Antibody substitutions against a bacterial ArsR family regulator

A loop tryptophan, with aromatic and acidic residues nearby, marks this site on a bacterial ArsR family transcriptional regulator. All structures here are modelled, and every effect on binding comes from a computed assessment of the interface, not from an experiment.

Target sequence: MPDSTDITAQSLQLFLSFARDAPNWSGEPLVCGLGAEGRGNLTQLKRAGLLRTFDYDGDTFVQFTPAGIELAAQHGITLRDTR

Starting antibody Fv: VH: QVQLQQSGPRLVRPSQTLSLTCAISGDSVTKKYEYWNWIRQSPSRGLEWLGYTYYDSRWHNDYAVSVKSRITVNPDTSRNQFTLQLNSVTPEDTALYYCARSLNSGKIGYWGQGTLVTVSS VL: QSALTQPASVSGSPGQSITISCTGTSSDIGFGNYVSWYQQHPDKAPKVLLYYVSKRHSGVSSRFSGSKSGNTASLTISGLQAEDQADYHCSSAARDSGYVFGGGTKLTVL

This is the structural model for those sequences.
Amino acid sequence: MPDSTDITAQSLQLFLSFARDAPNWSGEPLVCGLGAEGRGNLTQLKRAGLLRTFDYDGDTFVQFTPAGIELAAQHGITLRDTR
Amino acid sequence: QVQLQQSGPRLVRPSQTLSLTCAISGDSVTKKYEYWNWIRQSPSRGLEWLGYTYYDSRWHNDYAVSVKSRITVNPDTSRNQFTLQLNSVTPEDTALYYCARSLNSGKIGYWGQGTLVTVSS
Amino acid sequence: QSALTQPASVSGSPGQSITISCTGTSSDIGFGNYVSWYQQHPDKAPKVLLYYVSKRHSGVSSRFSGSKSGNTASLTISGLQAEDQADYHCSSAARDSGYVFGGGTKLTVL
């Protein structure tokens, strides 16, 4: 079971940036502007089971898992409908 | 290629319901990750998002606070279209109305041709 | 009245660069990165230029670029051309849902 103690601070910051974007449109925020370090952080989040990614129309998006929804709530962010 | 074709009356009396239809070709109103919007434009207010509908396991809607008490956006899967109903219109609802498709990226990439609706006695 | 503030008009000469500002609040532009820019020629529907602050829609010239800082987003058009004469609209996702738009900016190419 993933939890926040299994990821780096940098990965947590990336996770929270997605979680802050999610409530304002679709719940599936865009992945944009990641360099090599950011791509590594994203991989850690996926391996920790906190989110998945999918592609649509040439862009990549985040879908939160139940564990990801719980982590966001621990940080004061309510994710309502992640599909 | 996706095209959106609008239809509906151009003159509506105050207190009546404004109804517009947007027919979709080259895409499906039920397609996952696609949002079907109504947006209007007037000289005094500019562009104003009104609301959308989309399908993901069930139909979902969201509406602008300014019109939420008066608006409904309904899909019609059999005709591959969606409609705007705006109740109790006033002259302030006079505008050029657009239907549009948006994506999870936030971009509104396909727009109908626009329908100028006048609300007047 | 528009939720986002844009200058009513800007002008430039061919070959110059111009910047159009779009100012909102911490509930929209300052909240997330779902900021888009649209170009609208007379009697035409808007066309998306940029989304997610700075991503160009497919086929849009690299002369168009976007950025944001705090509650203000900016569209920069470099190498100004006659066909750039149009209205430009910004938009942003707002907290809890939906889009808000700026009032639009008329760009005149002199």

HC and LC denote the antibody's heavy and light chains, each numbered sequentially; residues without a chain label belong to the target. The starting design is the first incumbent, and each trial modifies the incumbent, replacing it only if superior.

Trial 1. HC S105T and G106S alter CDR-H3, where the serine rests on Phe61 and the glycine grazes Trp25. The pair is inferior by the score. The threonine hydrogen-bonds to the Asn24 backbone and the new serine meets Trp25, but the pose shifts and HC Asn104 loses Glu28 and Phe61, perhaps through crowding.

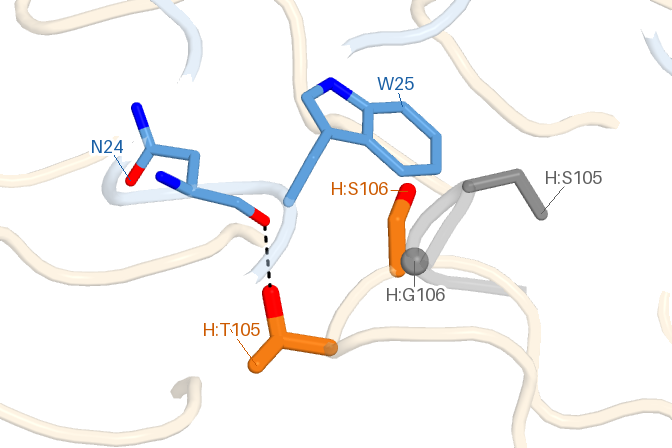
HC S105T and G106S near Asn24 and Trp25, with the old binder laid onto the new pose, old side chains gray, new ones orange and target residues blue. Here and below, any dashes link polar atoms that lie close in one sampled model; the text follows the consensus of the predictions, so the two can differ.

Trial 2. HC G106V enlarges the glycine beside Trp25, while LC N33K replaces a CDR-L1 residue whose backbone bonds to Asp21. The modelled interface deteriorates. Valine reaches Trp25, but lysine finds no stable partner and the pose moves. Either substitution could be responsible.

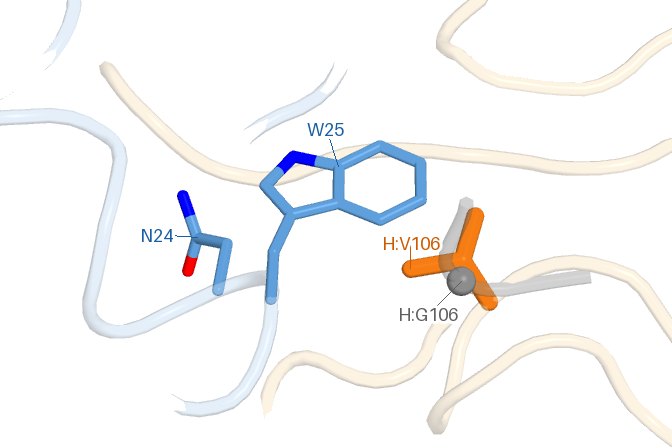
HC G106V beside Asn24 and Trp25.

Trial 3. HC S105P changes only the serine against Phe61. The predicted loss is large. No reliable pose emerges, so contacts cannot explain it; proline may restrict the loop's backbone unfavorably.

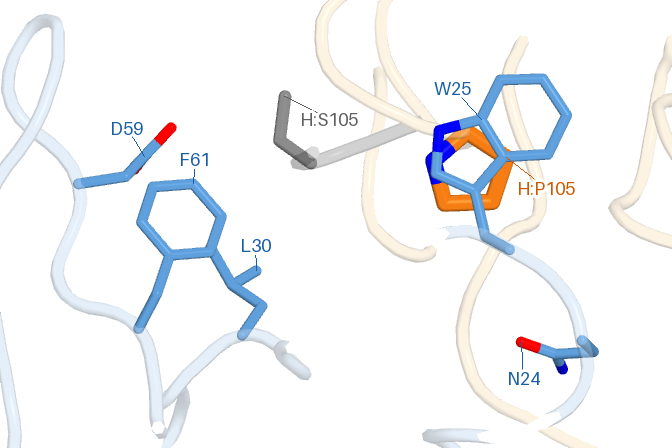
HC S105P, overlaid on the incumbent's pose, near Asn24, Trp25 and Phe61.

Trial 4. LC D96N and S97D move a negative charge between CDR-L3 positions that lack persistent target contacts. The change is predicted to be neutral and is not kept. Asparagine merely brushes Asn24 and aspartate stays unengaged, suggesting that both side chains are peripheral.

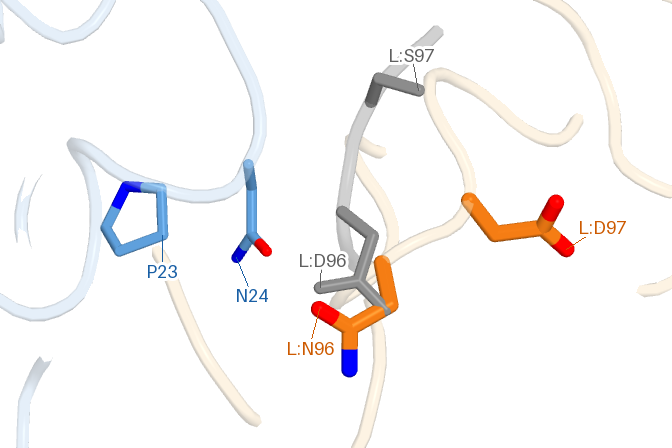
LC D96N and S97D near Pro23 and Asn24.

Trial 5. LC F31A in CDR-L1 and LC A93V in CDR-L3 replace residues that lie against Asn24. The modelled interface improves, and both are carried forward. The new alanine's backbone hydrogen-bonds to Asn24, while valine contacts Trp25. A larger nonpolar group plausibly suits the indole ring, though neither substitution is tested alone.

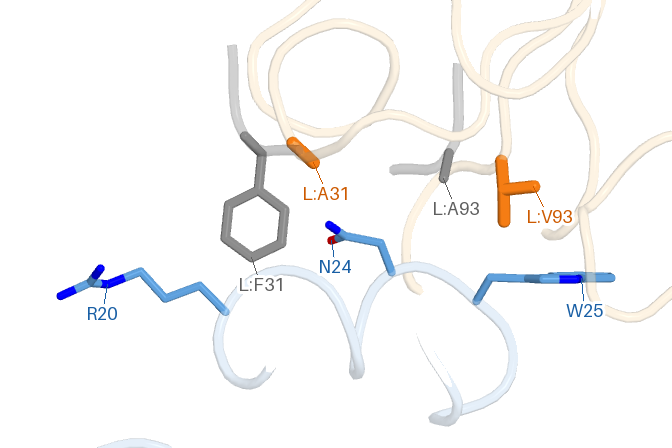
LC F31A and A93V with Arg20, Asn24 and Trp25.

Trial 6. HC Y33D replaces a CDR-H1 ring lying against Phe54 and Tyr56, and LC R95M replaces a CDR-L3 arginine bonded to Asn24. This variant is expected to be a much weaker binder. It cannot be placed with confidence. Aspartate seems a poor match for an aromatic patch, but losing the arginine may also matter.

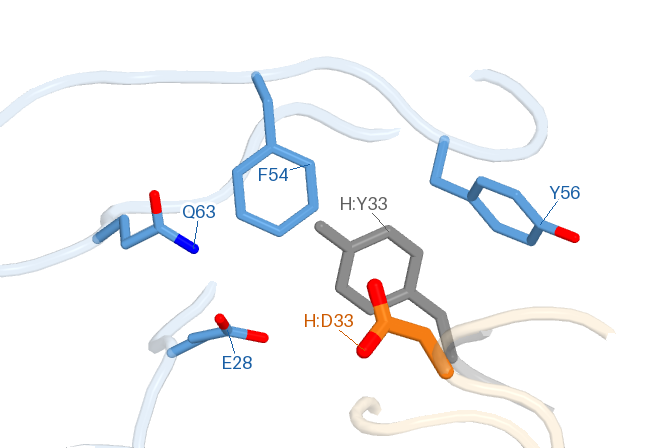
HC Y33D, overlaid on the incumbent's pose, near Glu28, Phe54 and Tyr56.

Trial 7. HC Y33F removes just the hydroxyl from the ring against Phe54 and Tyr56. A predicted loss follows. Phenylalanine retains both neighbors and also touches Glu28, while the HC Leu103 backbone loses its bond to Trp25. The hydroxyl appears to matter, although no direct bond explains why.

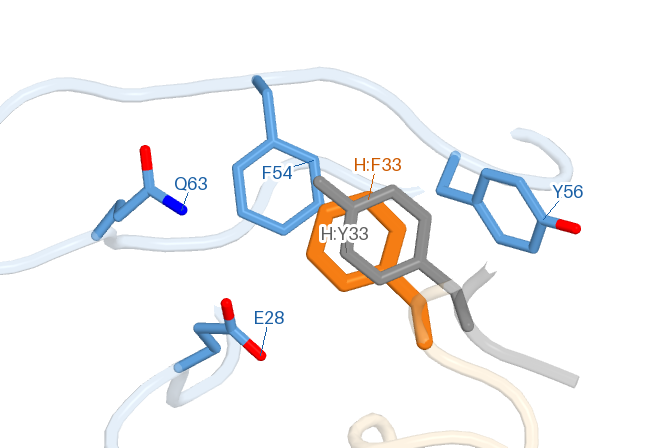
HC Y33F among Glu28, Phe54 and Tyr56.

Trial 8. HC Y54E replaces a CDR-H2 tyrosine that skims Arg83, and HC L103N a CDR-H3 leucine against Asp57. Superior by the score, the variant becomes the incumbent. Glutamate forms a salt bridge with Arg83; asparagine hydrogen-bonds to Asp57 and keeps the backbone bond to Trp25. Each gives a charged residue a complementary partner, so either may contribute.

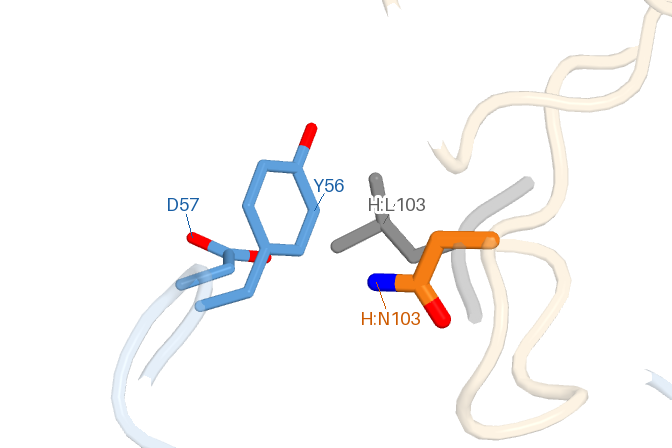
HC L103N beside Tyr56 and Asp57.

Trial 9. HC G106L puts a bulky side chain where glycine grazes Trp25. It is predicted to be strongly deleterious. Leucine makes no lasting target contact, and backbone bonds from HC Asn103 to Trp25 and LC Ala31 to Asn24 disappear. In this incumbent, the bulk seems to disturb its neighbors without compensation.

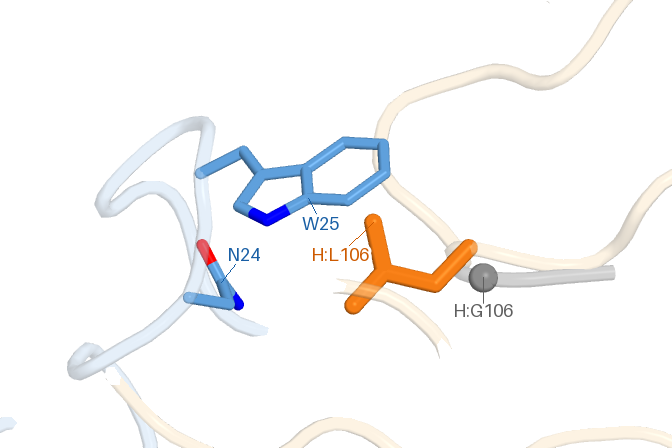
HC G106L near Asn24 and Trp25.

Trial 10. HC N103I replaces the asparagine bonded to Asp57 and, through its backbone, Trp25. The modelled interface deteriorates sharply. Isoleucine preserves the backbone bond and presses against Tyr56 and Asp57, but its side chain cannot donate a hydrogen bond. The carboxylate probably prefers a polar neighbor.

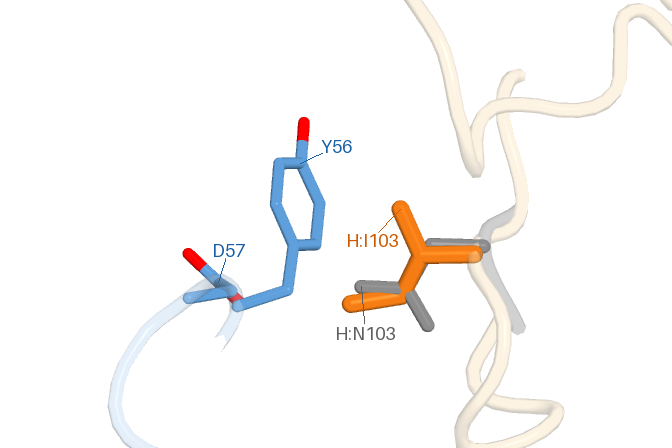
HC N103I beside Tyr56 and Asp57.

Trial 11. HC E54Y exchanges the glutamate paired with Arg83, and HC G106L the glycine near Trp25. Together they are inferior by the score. Tyrosine has no steady partner; leucine touches Trp25, but the same backbone bonds vanish as in trial 9. Since leucine alone fares worse, this gives no evidence that the salt bridge is important.

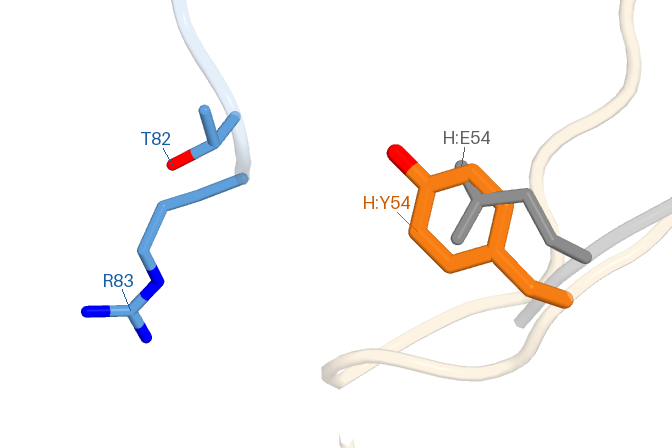
HC E54Y near Thr82 and Arg83.

Trial 12. LC G32R lengthens a CDR-L1 residue in only glancing contact with Asp21 and Asn24. The result is a predicted gain, and the substitution is retained. Arginine lies along Asp21 and hydrogen-bonds to the Ala22 backbone, while LC Tyr34 gains a bond to Asp21. Its reach and positive charge likely suit this acidic spot, outweighing backbone bonds lost elsewhere.

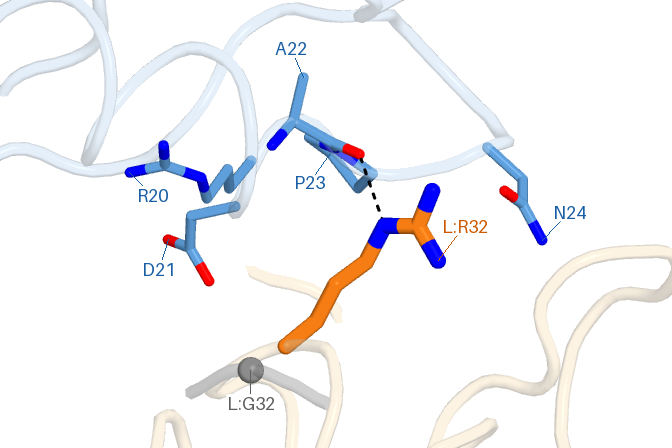
LC G32R with Asp21, Ala22 and Asn24.

Trial 13. HC D56R reverses a CDR-H2 charge paired with Arg83, alongside HC G106L next to Trp25. The score is essentially unchanged, so the incumbent stays. Arginine forms a salt bridge with Glu28 instead, and leucine nestles against Pro23 and Trp25. Either this setting accommodates leucine or the new pairing offsets its cost.

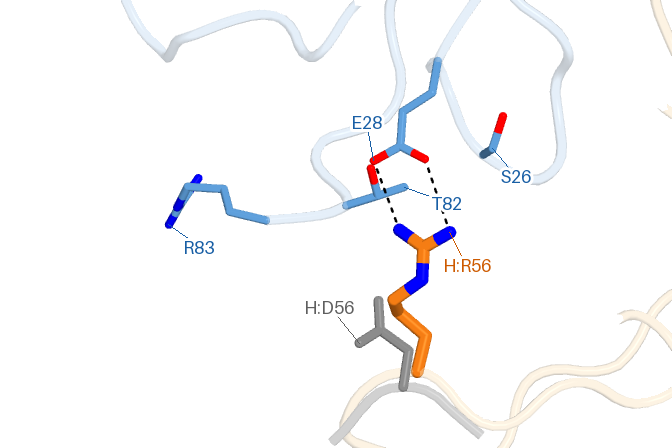
HC D56R with Ser26, Glu28 and Arg83.

Trial 14. HC E34S and Y35I alter CDR-H1, where glutamate hydrogen-bonds to Tyr56 and tyrosine both leans on Trp25 and bonds to its backbone. A large predicted loss results. Serine scarcely reaches Tyr56, and isoleucine touches Trp25 without bonding. The missing hydrogen bonds are a likely cause, though their shares cannot be separated.

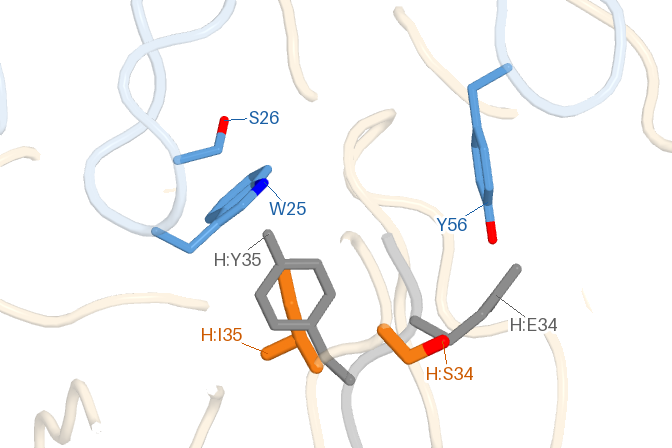
HC E34S and Y35I near Trp25, Ser26 and Tyr56.

Trial 15. LC Y34H replaces a CDR-L1 tyrosine touching Pro23 and Trp25 and bonded to Asp21 and the Leu30 backbone. LC K55I replaces a CDR-L2 lysine that lies across Leu30 and Cys32 and pairs with Asp59. The variant is far inferior by the score. Histidine retains only Asp21 and Pro23, and isoleucine forfeits the salt bridge, so shorter reach and lost charge may both count.

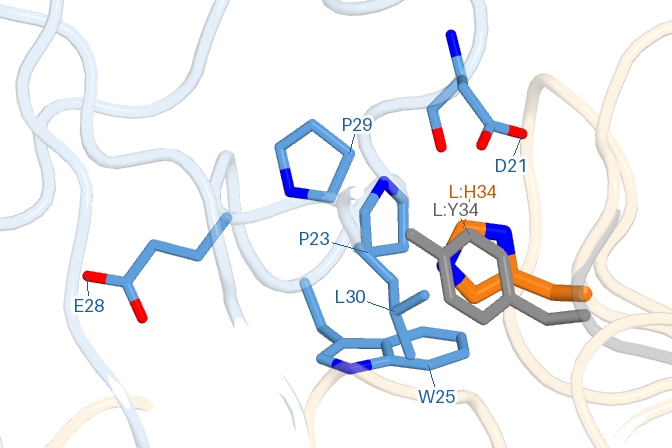
LC Y34H among Asp21, Pro23, Trp25 and Leu30.

Trial 16. HC E34L changes only the glutamate that touches and hydrogen-bonds to Tyr56. A much weaker binder is expected. Leucine keeps the contact but not the bond, and HC Tyr35 and HC Asn104 lose their bonds to Trp25. Consistent with trial 14, the position seems to need an acceptor long enough to reach Tyr56.

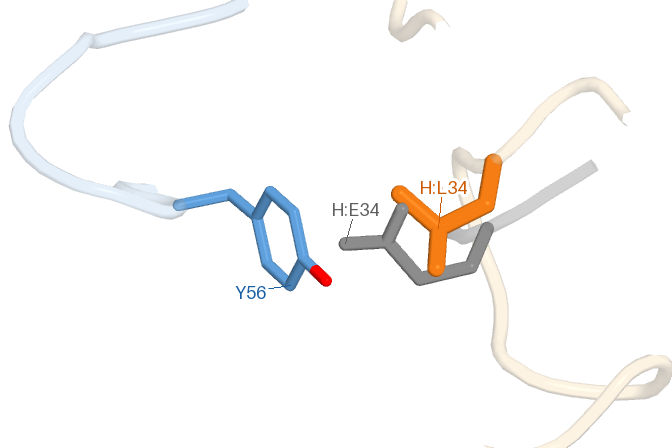
HC E34L beside Tyr56.

The best design is the incumbent from trial 12, carrying HC Y54E and L103N with LC F31A, G32R and A93V. Its interface is confidently modelled, and it is predicted to be far superior to the start.

Final sequence: VH: QVQLQQSGPRLVRPSQTLSLTCAISGDSVTKKYEYWNWIRQSPSRGLEWLGYTEYDSRWHNDYAVSVKSRITVNPDTSRNQFTLQLNSVTPEDTALYYCARSNNSGKIGYWGQGTLVTVSS VL: QSALTQPASVSGSPGQSITISCTGTSSDIGARNYVSWYQQHPDKAPKVLLYYVSKRHSGVSSRFSGSKSGNTASLTISGLQAEDQADYHCSSVARDSGYVFGGGTKLTVL

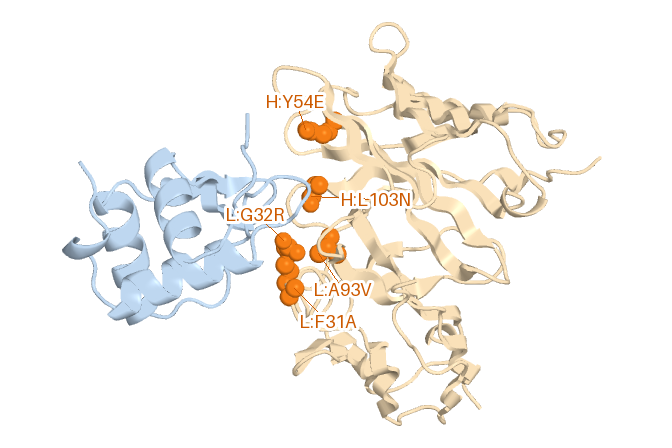
The final complex, with the target pale blue, the binder pale orange and side chains that differ from the start as orange spheres.

The predictions favor surrounding Trp25 with aromatic and nonpolar side chains: HC Tyr35, HC Tyr52, LC Tyr34, LC Val93 and LC Tyr99. At Phe54 and Tyr56, they favor tyrosine at HC 33 and a hydrogen-bonding glutamate at HC 34.

The target's acidic residues are best met, in these models, by donors or positive charges: LC Arg32, LC Asn33, LC Tyr34 and LC Tyr52 at Asp21, LC Tyr51 and LC Lys55 at Asp59, and HC Asn104 at Glu28. Asparagine is also preferred at HC 103, although its Asp57 bond is not among the final model's main contacts.

In CDR-H3, serine at HC 105 and glycine at HC 106 are the safest choices, with added bulk tolerated in only one combination. The predictions argue against proline at HC 105, removing the hydroxyl at HC 33, and replacing the polar side chains at HC 34 or HC 103 with hydrocarbon.